# Helical recognition of a Strongyloidea UBA/TS-N domain protein

The starting design is a 73-residue minibinder that lays two helices against a UBA/TS-N domain protein from Strongyloidea. All structures and binding effects here are computed, and none has been tested by experiment.

Target sequence: MAIAFGGAMPSGSGRSGTSTTSRPASLVPTPPPAAAAPEPNADHILQLRYRFASQLVQLNEFGFTDEAANLTVLESCDGNVEVALDLLIAMREGI

Starting binder sequence: SSSDDQDEQLIRILAEKIKKLLKKKKETKDDGAREKIIRKIRDYLAAFRRLVDRNGNKEGKELYREFEKAVNS

The predicted pose of the binder on its target:
């Protein structure tokens, strides 16, 4: 064991030893957040579903119906169903 | 397991598949069959590259270079 740097998680002492400080005052006058900055990536899963819709159907036909796993693998292989299927089979078998 | 563990699992799976295909490429005489093998290796390499870049896996990045050399030779 050659790791000598201090752990980022001193879990024995509790995690928020400074919970009563460091609160930024920048949010004092919070009107309704209707005009809050839009976050266009909030629908990442929906974007992946749209992008890989036909590939999801193909994977479902082969018996792979876990959409989260399917999308993770499809994103890794840029929609290449052959590679995605090979990976999903290997994950099922536990190589 | 965390998402980093999942990426590491996929990286290991792809590395093993690429190694097997590189061995099969060396053993294959037929030009058509070899080209199919090369295409498969390149498909796996594309996914492998995305995963090692996303995961920040330094050993994986070096292994990618070795695999790329081997498929092109």
């Amino acid at each position: 064991m050659a790791i000598a740097f201090g752990g980022a998680m001193p879990s024995g002492s509790g995690r928020s030893g400074t919970s009563t400080t460091s609160r930024p005052a920048s949010l004092v006058p919070t009107p309704p957040p209707a005009a809050a900055a839009p976050e266009p990536n909030a629908d990442h899963i929906l974007q992946l579903r749209y992008r890989f819709a036909s590939q999801l159907v193909q994977l479902n036909e082969f018996g792979f119906t876990d959409e989260a796993a399917n999308l993770t693998v499809l994103e890794s292989c840029d929609g290449n169903v052959e590679v995605a299927l090979d990976l999903l089979i290997a994950m099922r078998e536990g190589i | 397991s965390s998402s980093d563990d999942q990426d590491e699992q996929l990286i290991r799976i792809l590395a093993e598949k690429i190694k097997k295909l590189l061995k099969k490429k060396k053993e294959t005489k037929d030009d058509g069959a070899r080209e199919k093998i090369i295409r498969k290796i390149r498909d796996y390499l594309a996914a492998f590259r995305r995963l090692v870049d996303r995961n920040g896996n330094k050993e994986g990045k070096e292994l990618y270079r070795e695999f790329e050399k081997a498929v092109n030779s």

On binder helix 1, Leu10, Ile13 and Leu14 cover a nonpolar patch formed by target Leu87, Ala90, Met91 and Ile95. Helix 2 meets a more acidic surface. Its Lys40, Arg50 and Arg54 form salt bridges with target Asp86, Asp78 and Glu75, respectively, while Tyr44 hydrogen-bonds to Asp86 and Asp43 lies near Glu82. Binder Ala47 and Leu51 rest on target Cys77 and Ser76. Throughout, residues cited with numbers of 69 or above belong to the target, and the rest to the binder.

## Arg50 to Glu and Arg54 to Met

Replacing both arginines brings a large predicted loss. The complex can no longer be modeled reliably, so the new contacts are unknown. Neither replacement can form the original salt bridges, and Glu50 would probably be repelled by target Asp78. The starting sequence remains the working design.

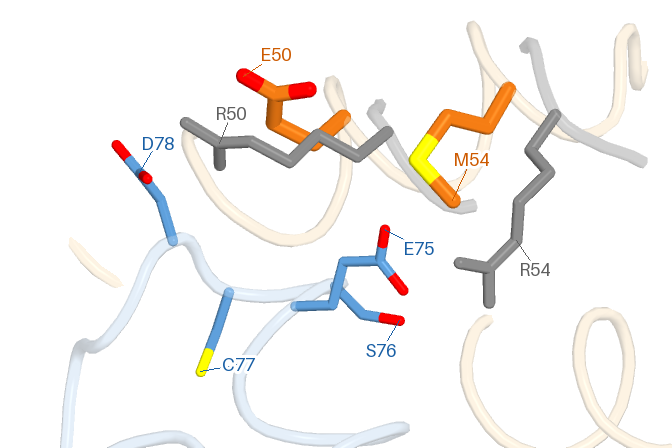
Arg50 to Glu and Arg54 to Met near target Glu75 and Asp78, with old side chains gray, new ones orange and target residues blue. Throughout, dashed lines are the polar contacts of just the one model drawn; only those that persist from model to model count as bonds in the text.

## Leu10 to Ser and Tyr44 to Ile

Predicted affinity decreases with these two smaller side chains. Ser10 still meets target Leu87 but no longer reaches Met91. Ile44 only grazes Val83 and Asp86 and cannot supply the tyrosine's hydrogen bond. A new salt bridge from Lys17 to Asp86 apparently fails to compensate.

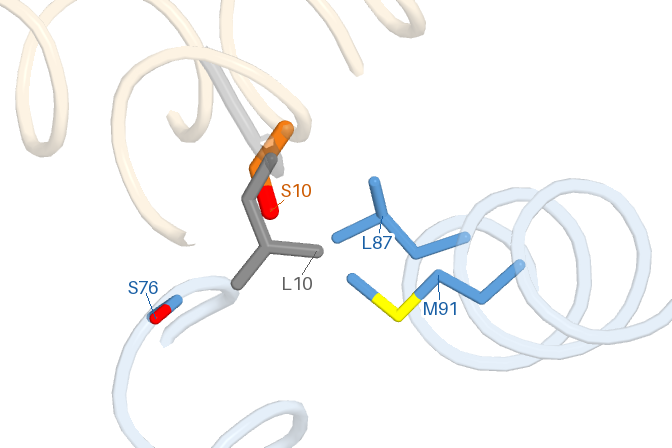
Leu10 to Ser beside target Ser76, Leu87 and Met91.

## Lys17 to Arg and Lys40 to Leu

This pair is predicted to be damaging. Arg17 gains a salt bridge to target Asp86, but Leu40 surrenders one to the same residue. Elsewhere, Asp43 gains a hydrogen bond to Asn80 and Arg54 loses its bridge to Glu75. The net reduction in charge pairing may explain the result.

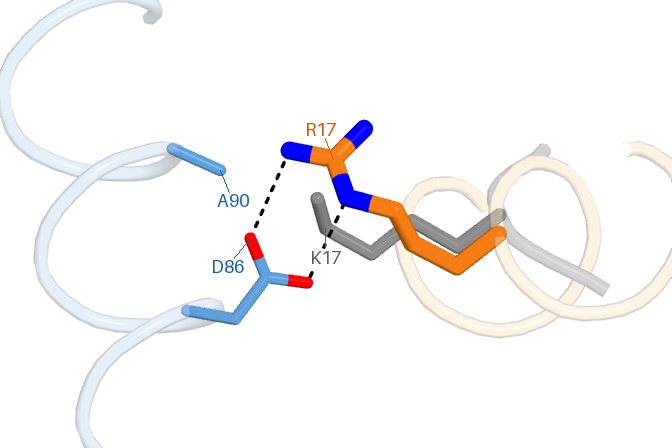
Lys17 to Arg beside target Asp86 and Ala90.

## Lys17 to Glu and Tyr44 to Glu

With two glutamates, predicted affinity is lower. Both original residues lie against target Asp86. Glu17 loses steady contact, while Glu44 replaces a hydrogen bond donor with a negative charge close to that carboxylate, a likely source of repulsion.

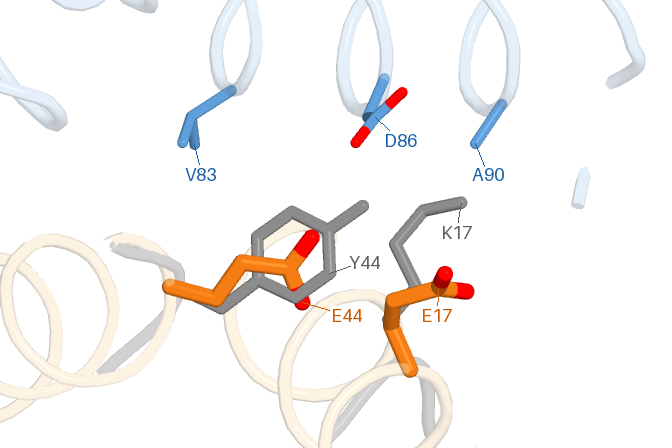
Tyr44 to Glu and Lys17 to Glu near target Val83, Asp86 and Ala90.

## Gln9 to Leu and Ala47 to Tyr

The trial gives a predicted loss. Leu9 sits more fully on target Met91, and Tyr47 reaches Asp78 and Val83 while hydrogen-bonding to the Cys77 backbone. However, Leu10 leaves Met91 and Lys40 loses its bridge to Asp86. A bulky ring in place of a methyl group may win local contacts by displacing others.

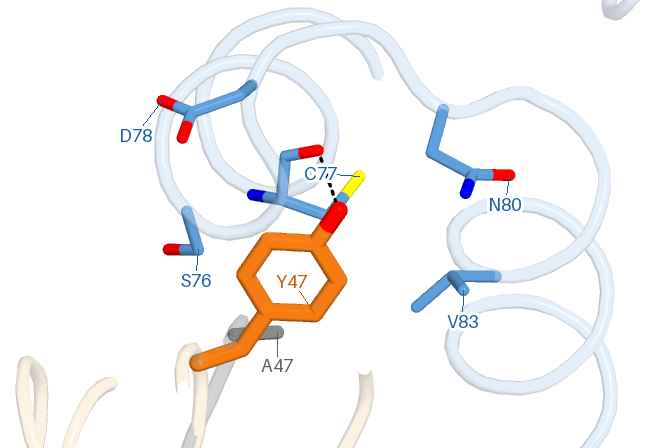
Ala47 to Tyr among target Cys77, Asp78 and Val83.

## Leu10 to Met and Leu14 to Ile

These mutations are predicted to be tolerated, with essentially no change. Both positions keep their nonpolar contact with target Leu87, although Met10 trades Met91 for Ser76. Lys17 takes over the Asp86 salt bridge from Lys40. The exchanges seem to balance, and neither mutation is carried forward.

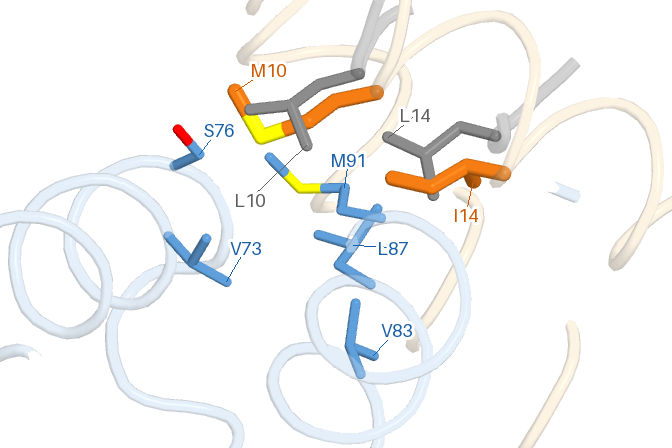
Leu10 to Met and Leu14 to Ile near target Ser76, Leu87 and Met91.

## Asp7 to Glu and Asp43 to Gln

Predicted affinity increases, and both mutations enter the working design. Neutral Gln43 removes a negative charge near target Glu82 and settles against Val83, whereas position 7 has no steady contact before or after. Relief of repulsion is the likeliest explanation, although the trial does not separate the two mutations.

Other contacts shift too. Leu10 reaches Val73, Ile13 moves from Leu87 to Met91, and Arg50 hydrogen-bonds to the Ser76 backbone as Arg54 gives up its bond to that serine.

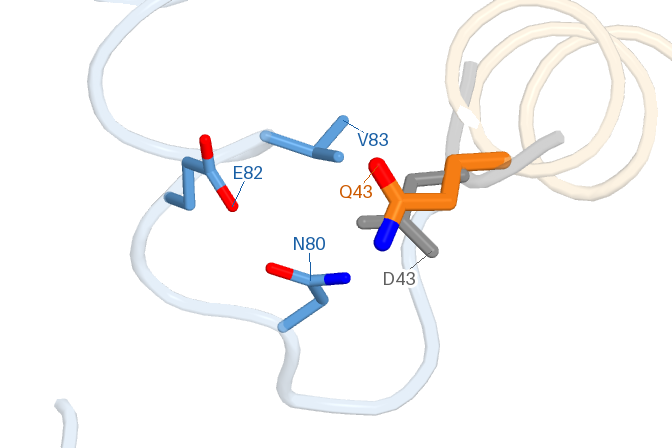
Asp43 to Gln beside target Asn80, Glu82 and Val83.

## Tyr44 to Ser and Ala47 to Gln

Against the updated working design, predicted affinity is much lower. No dependable bound arrangement emerges. Serine is probably too short to replace the tyrosine at target Val83 and Asp86, and glutamine may crowd the place where alanine meets Ser76 and Cys77.

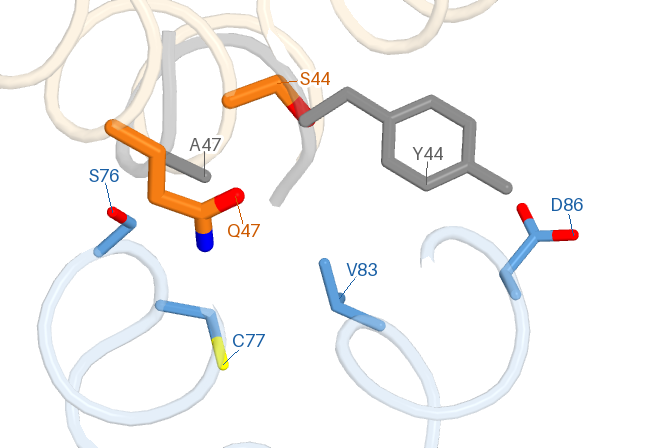
Ala47 to Gln and Tyr44 to Ser with target Ser76, Cys77, Val83 and Asp86.

## Gln43 to Asp and Leu51 to Ile

A predicted loss follows these mutations. The restored Asp43 only brushes target Asn80 and Val83. Ile51 stays on Ser76, but Arg50 loses its backbone hydrogen bond there and Arg54 its bridge to Glu75. This fits a preference for glutamine at position 43, though the branching of isoleucine could also contribute.

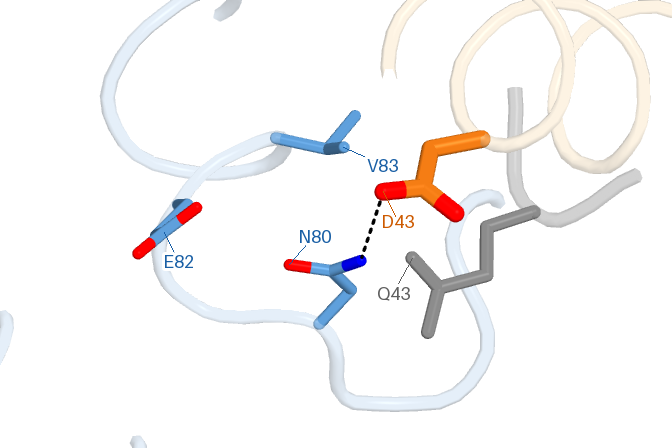
Gln43 to Asp beside target Asn80, Glu82 and Val83.

## Ile13 to Phe and Lys17 to Arg

Enlarging both residues is predicted to be strongly damaging. Phe13 spreads over target Asp86, Leu87, Ala90 and Ile95 but leaves Met91, while Arg17 makes only marginal contact. Gln6 also loses Met91, and Leu10 loses Val73, suggesting that helix 1 sits less well.

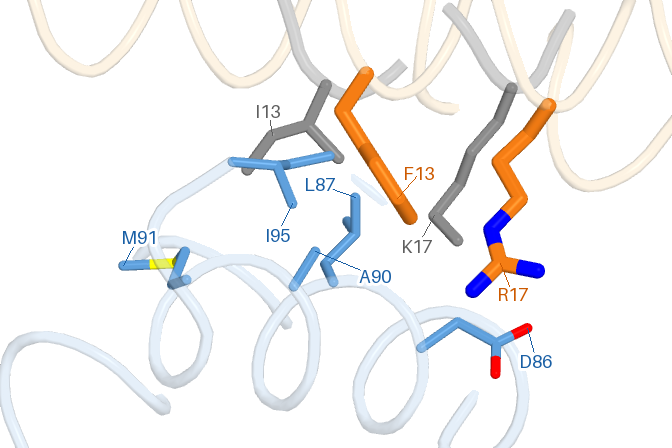
Ile13 to Phe and Lys17 to Arg near target Asp86, Leu87, Ala90, Met91 and Ile95.

## Leu10 to Thr and Ile13 to Met

Predicted affinity decreases sharply, and the binder's placement becomes uncertain. The original pair covers target Val73, Leu87, Ala90 and Met91. A short, polar threonine and a flexible methionine plausibly match that nonpolar surface poorly, but there are no reliable new contacts to confirm this.

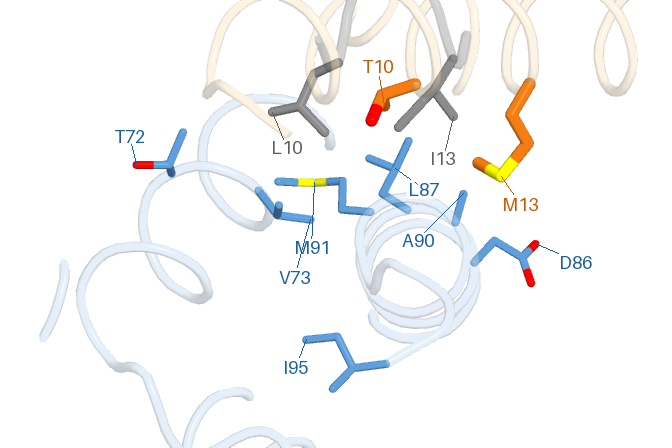
Ile13 to Met and Leu10 to Thr with target Val73, Leu87, Ala90 and Met91.

## Ile38 to Val and Ala47 to Val

The two valines lower predicted affinity. Position 38 has no steady target contact in either form. Val47 keeps target Cys77 and trades Ser76 for Val83, while Arg50 loses its packing against Ser76 and Arg54 its bridge to Glu75. As with tyrosine, extra bulk at position 47 may disturb surrounding interactions.

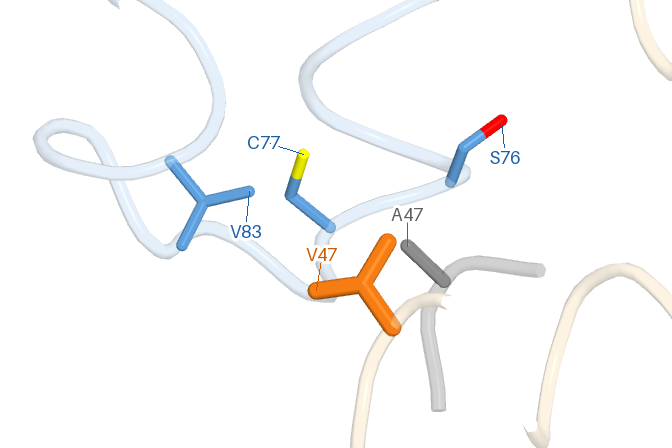
Ala47 to Val beside target Ser76, Cys77 and Val83.

## Lys17 to Ser and Leu51 to Arg

Here the predicted loss is large. Ser17 gives up the lysine's light contact with target Asp86 and Ala90. Arg51 remains on Ser76 and adds a hydrogen bond, but Leu10 loses both Val73 and Met91. The new bond may be poor compensation for that nonpolar packing.

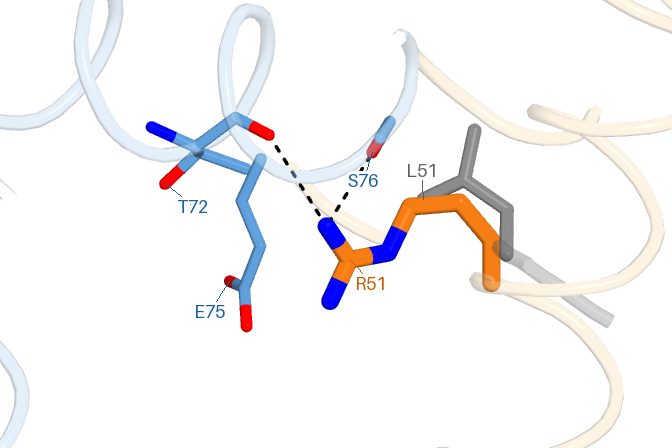
Leu51 to Arg near target Thr72, Glu75 and Ser76.

## Leu10 to Met and Ile13 to Leu

These conservative mutations are predicted to be severely damaging. Met10 keeps the leucine's partners, and Leu13 retains target Ala90 and Met91 while adding Leu87, so the contacts do not explain the result. The earlier tolerance of Met10 casts suspicion on position 13, although that trial has a different sequence background.

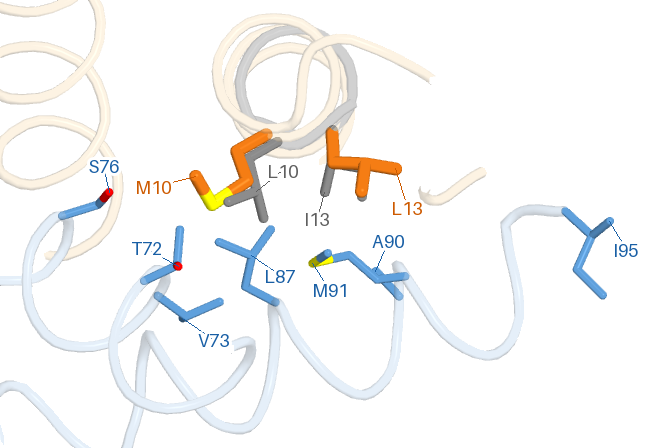
Leu10 to Met and Ile13 to Leu near target Val73, Leu87, Ala90 and Met91.

## Lys40 to His and Tyr44 to Leu

Predicted affinity is far lower with this pair. In the working design, Lys40 bridges both target Glu82 and Asp86, whereas His40 scarcely reaches Asp86. Leu44 lacks the tyrosine's hydrogen bond and only skims Val83. Lys17 picks up Asp86 and Leu87, apparently too little to replace these interactions.

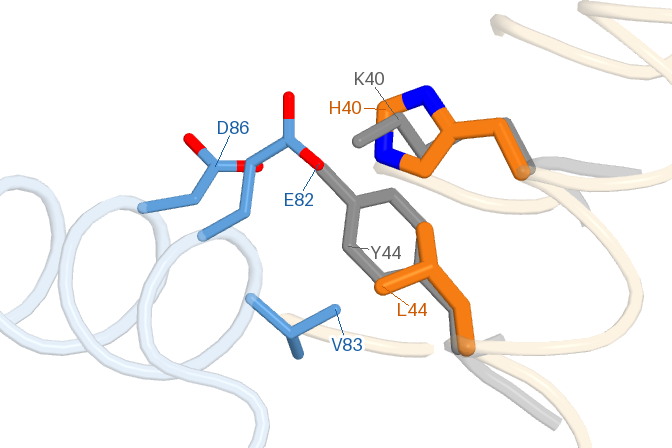
Tyr44 to Leu and Lys40 to His beside target Glu82, Val83 and Asp86.

## Gln6 to Ile and Lys17 to Phe

The two nonpolar replacements are predicted to be advantageous, and both are kept. Ile6 lies against target Thr72, whereas the glutamine meets Met91. Phe17 turns the lysine's glancing contact into packing across Asp86, Leu87 and Ala90. Extending the nonpolar face of helix 1 in both directions probably helps, but the individual contributions are unresolved.

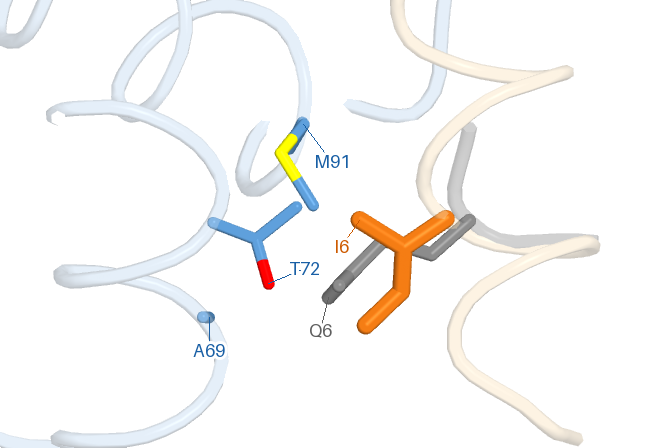
Gln6 to Ile with target Ala69, Thr72 and Met91.

## The resulting design

The best design combines Gln6 to Ile, Asp7 to Glu, Lys17 to Phe and Asp43 to Gln. Its predicted affinity is much higher than that of the starting design, and its interface is modeled with confidence.

Final binder sequence: SSSDDIEEQLIRILAEFIKKLLKKKKETKDDGAREKIIRKIRQYLAAFRRLVDRNGNKEGKELYREFEKAVNS

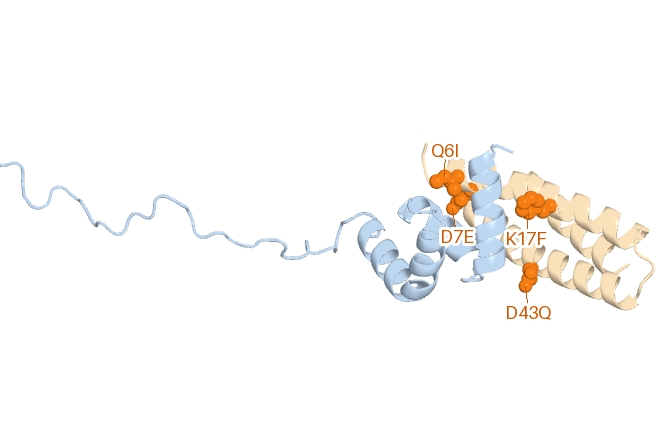
The final complex, with the target pale blue, the binder pale orange and side chains that differ from the start as orange spheres.

## What the target asks of a binder

On helix 1, the predictions favor an extended nonpolar face. Leu10, Ile13 and Leu14 cover target Val73, Leu87, Ala90 and Met91, flanked by Ile6 on Thr72 and Phe17 across Asp86, Leu87 and Ala90. Shape seems to matter especially at position 13, where phenylalanine, methionine and leucine each appear in pairs with large predicted losses.

On helix 2, they favor positive charges and hydrogen bond donors: Lys40 for target Glu82 and Asp86, Tyr44 for Asp86, Arg50 for the Ser76 backbone and Arg54 for Glu75. Between these, neutral Gln43 and the Tyr44 ring rest on Val83, small Ala47 fits against Cys77, and Leu51 covers Ser76.

The predictions argue against acidic side chains facing the target's carboxylates, replacement of Tyr44, added bulk at position 47 and small polar residues at position 10. Because the mutations come in pairs, these preferences remain inferences, and any new contact is best weighed against what it displaces elsewhere in the interface.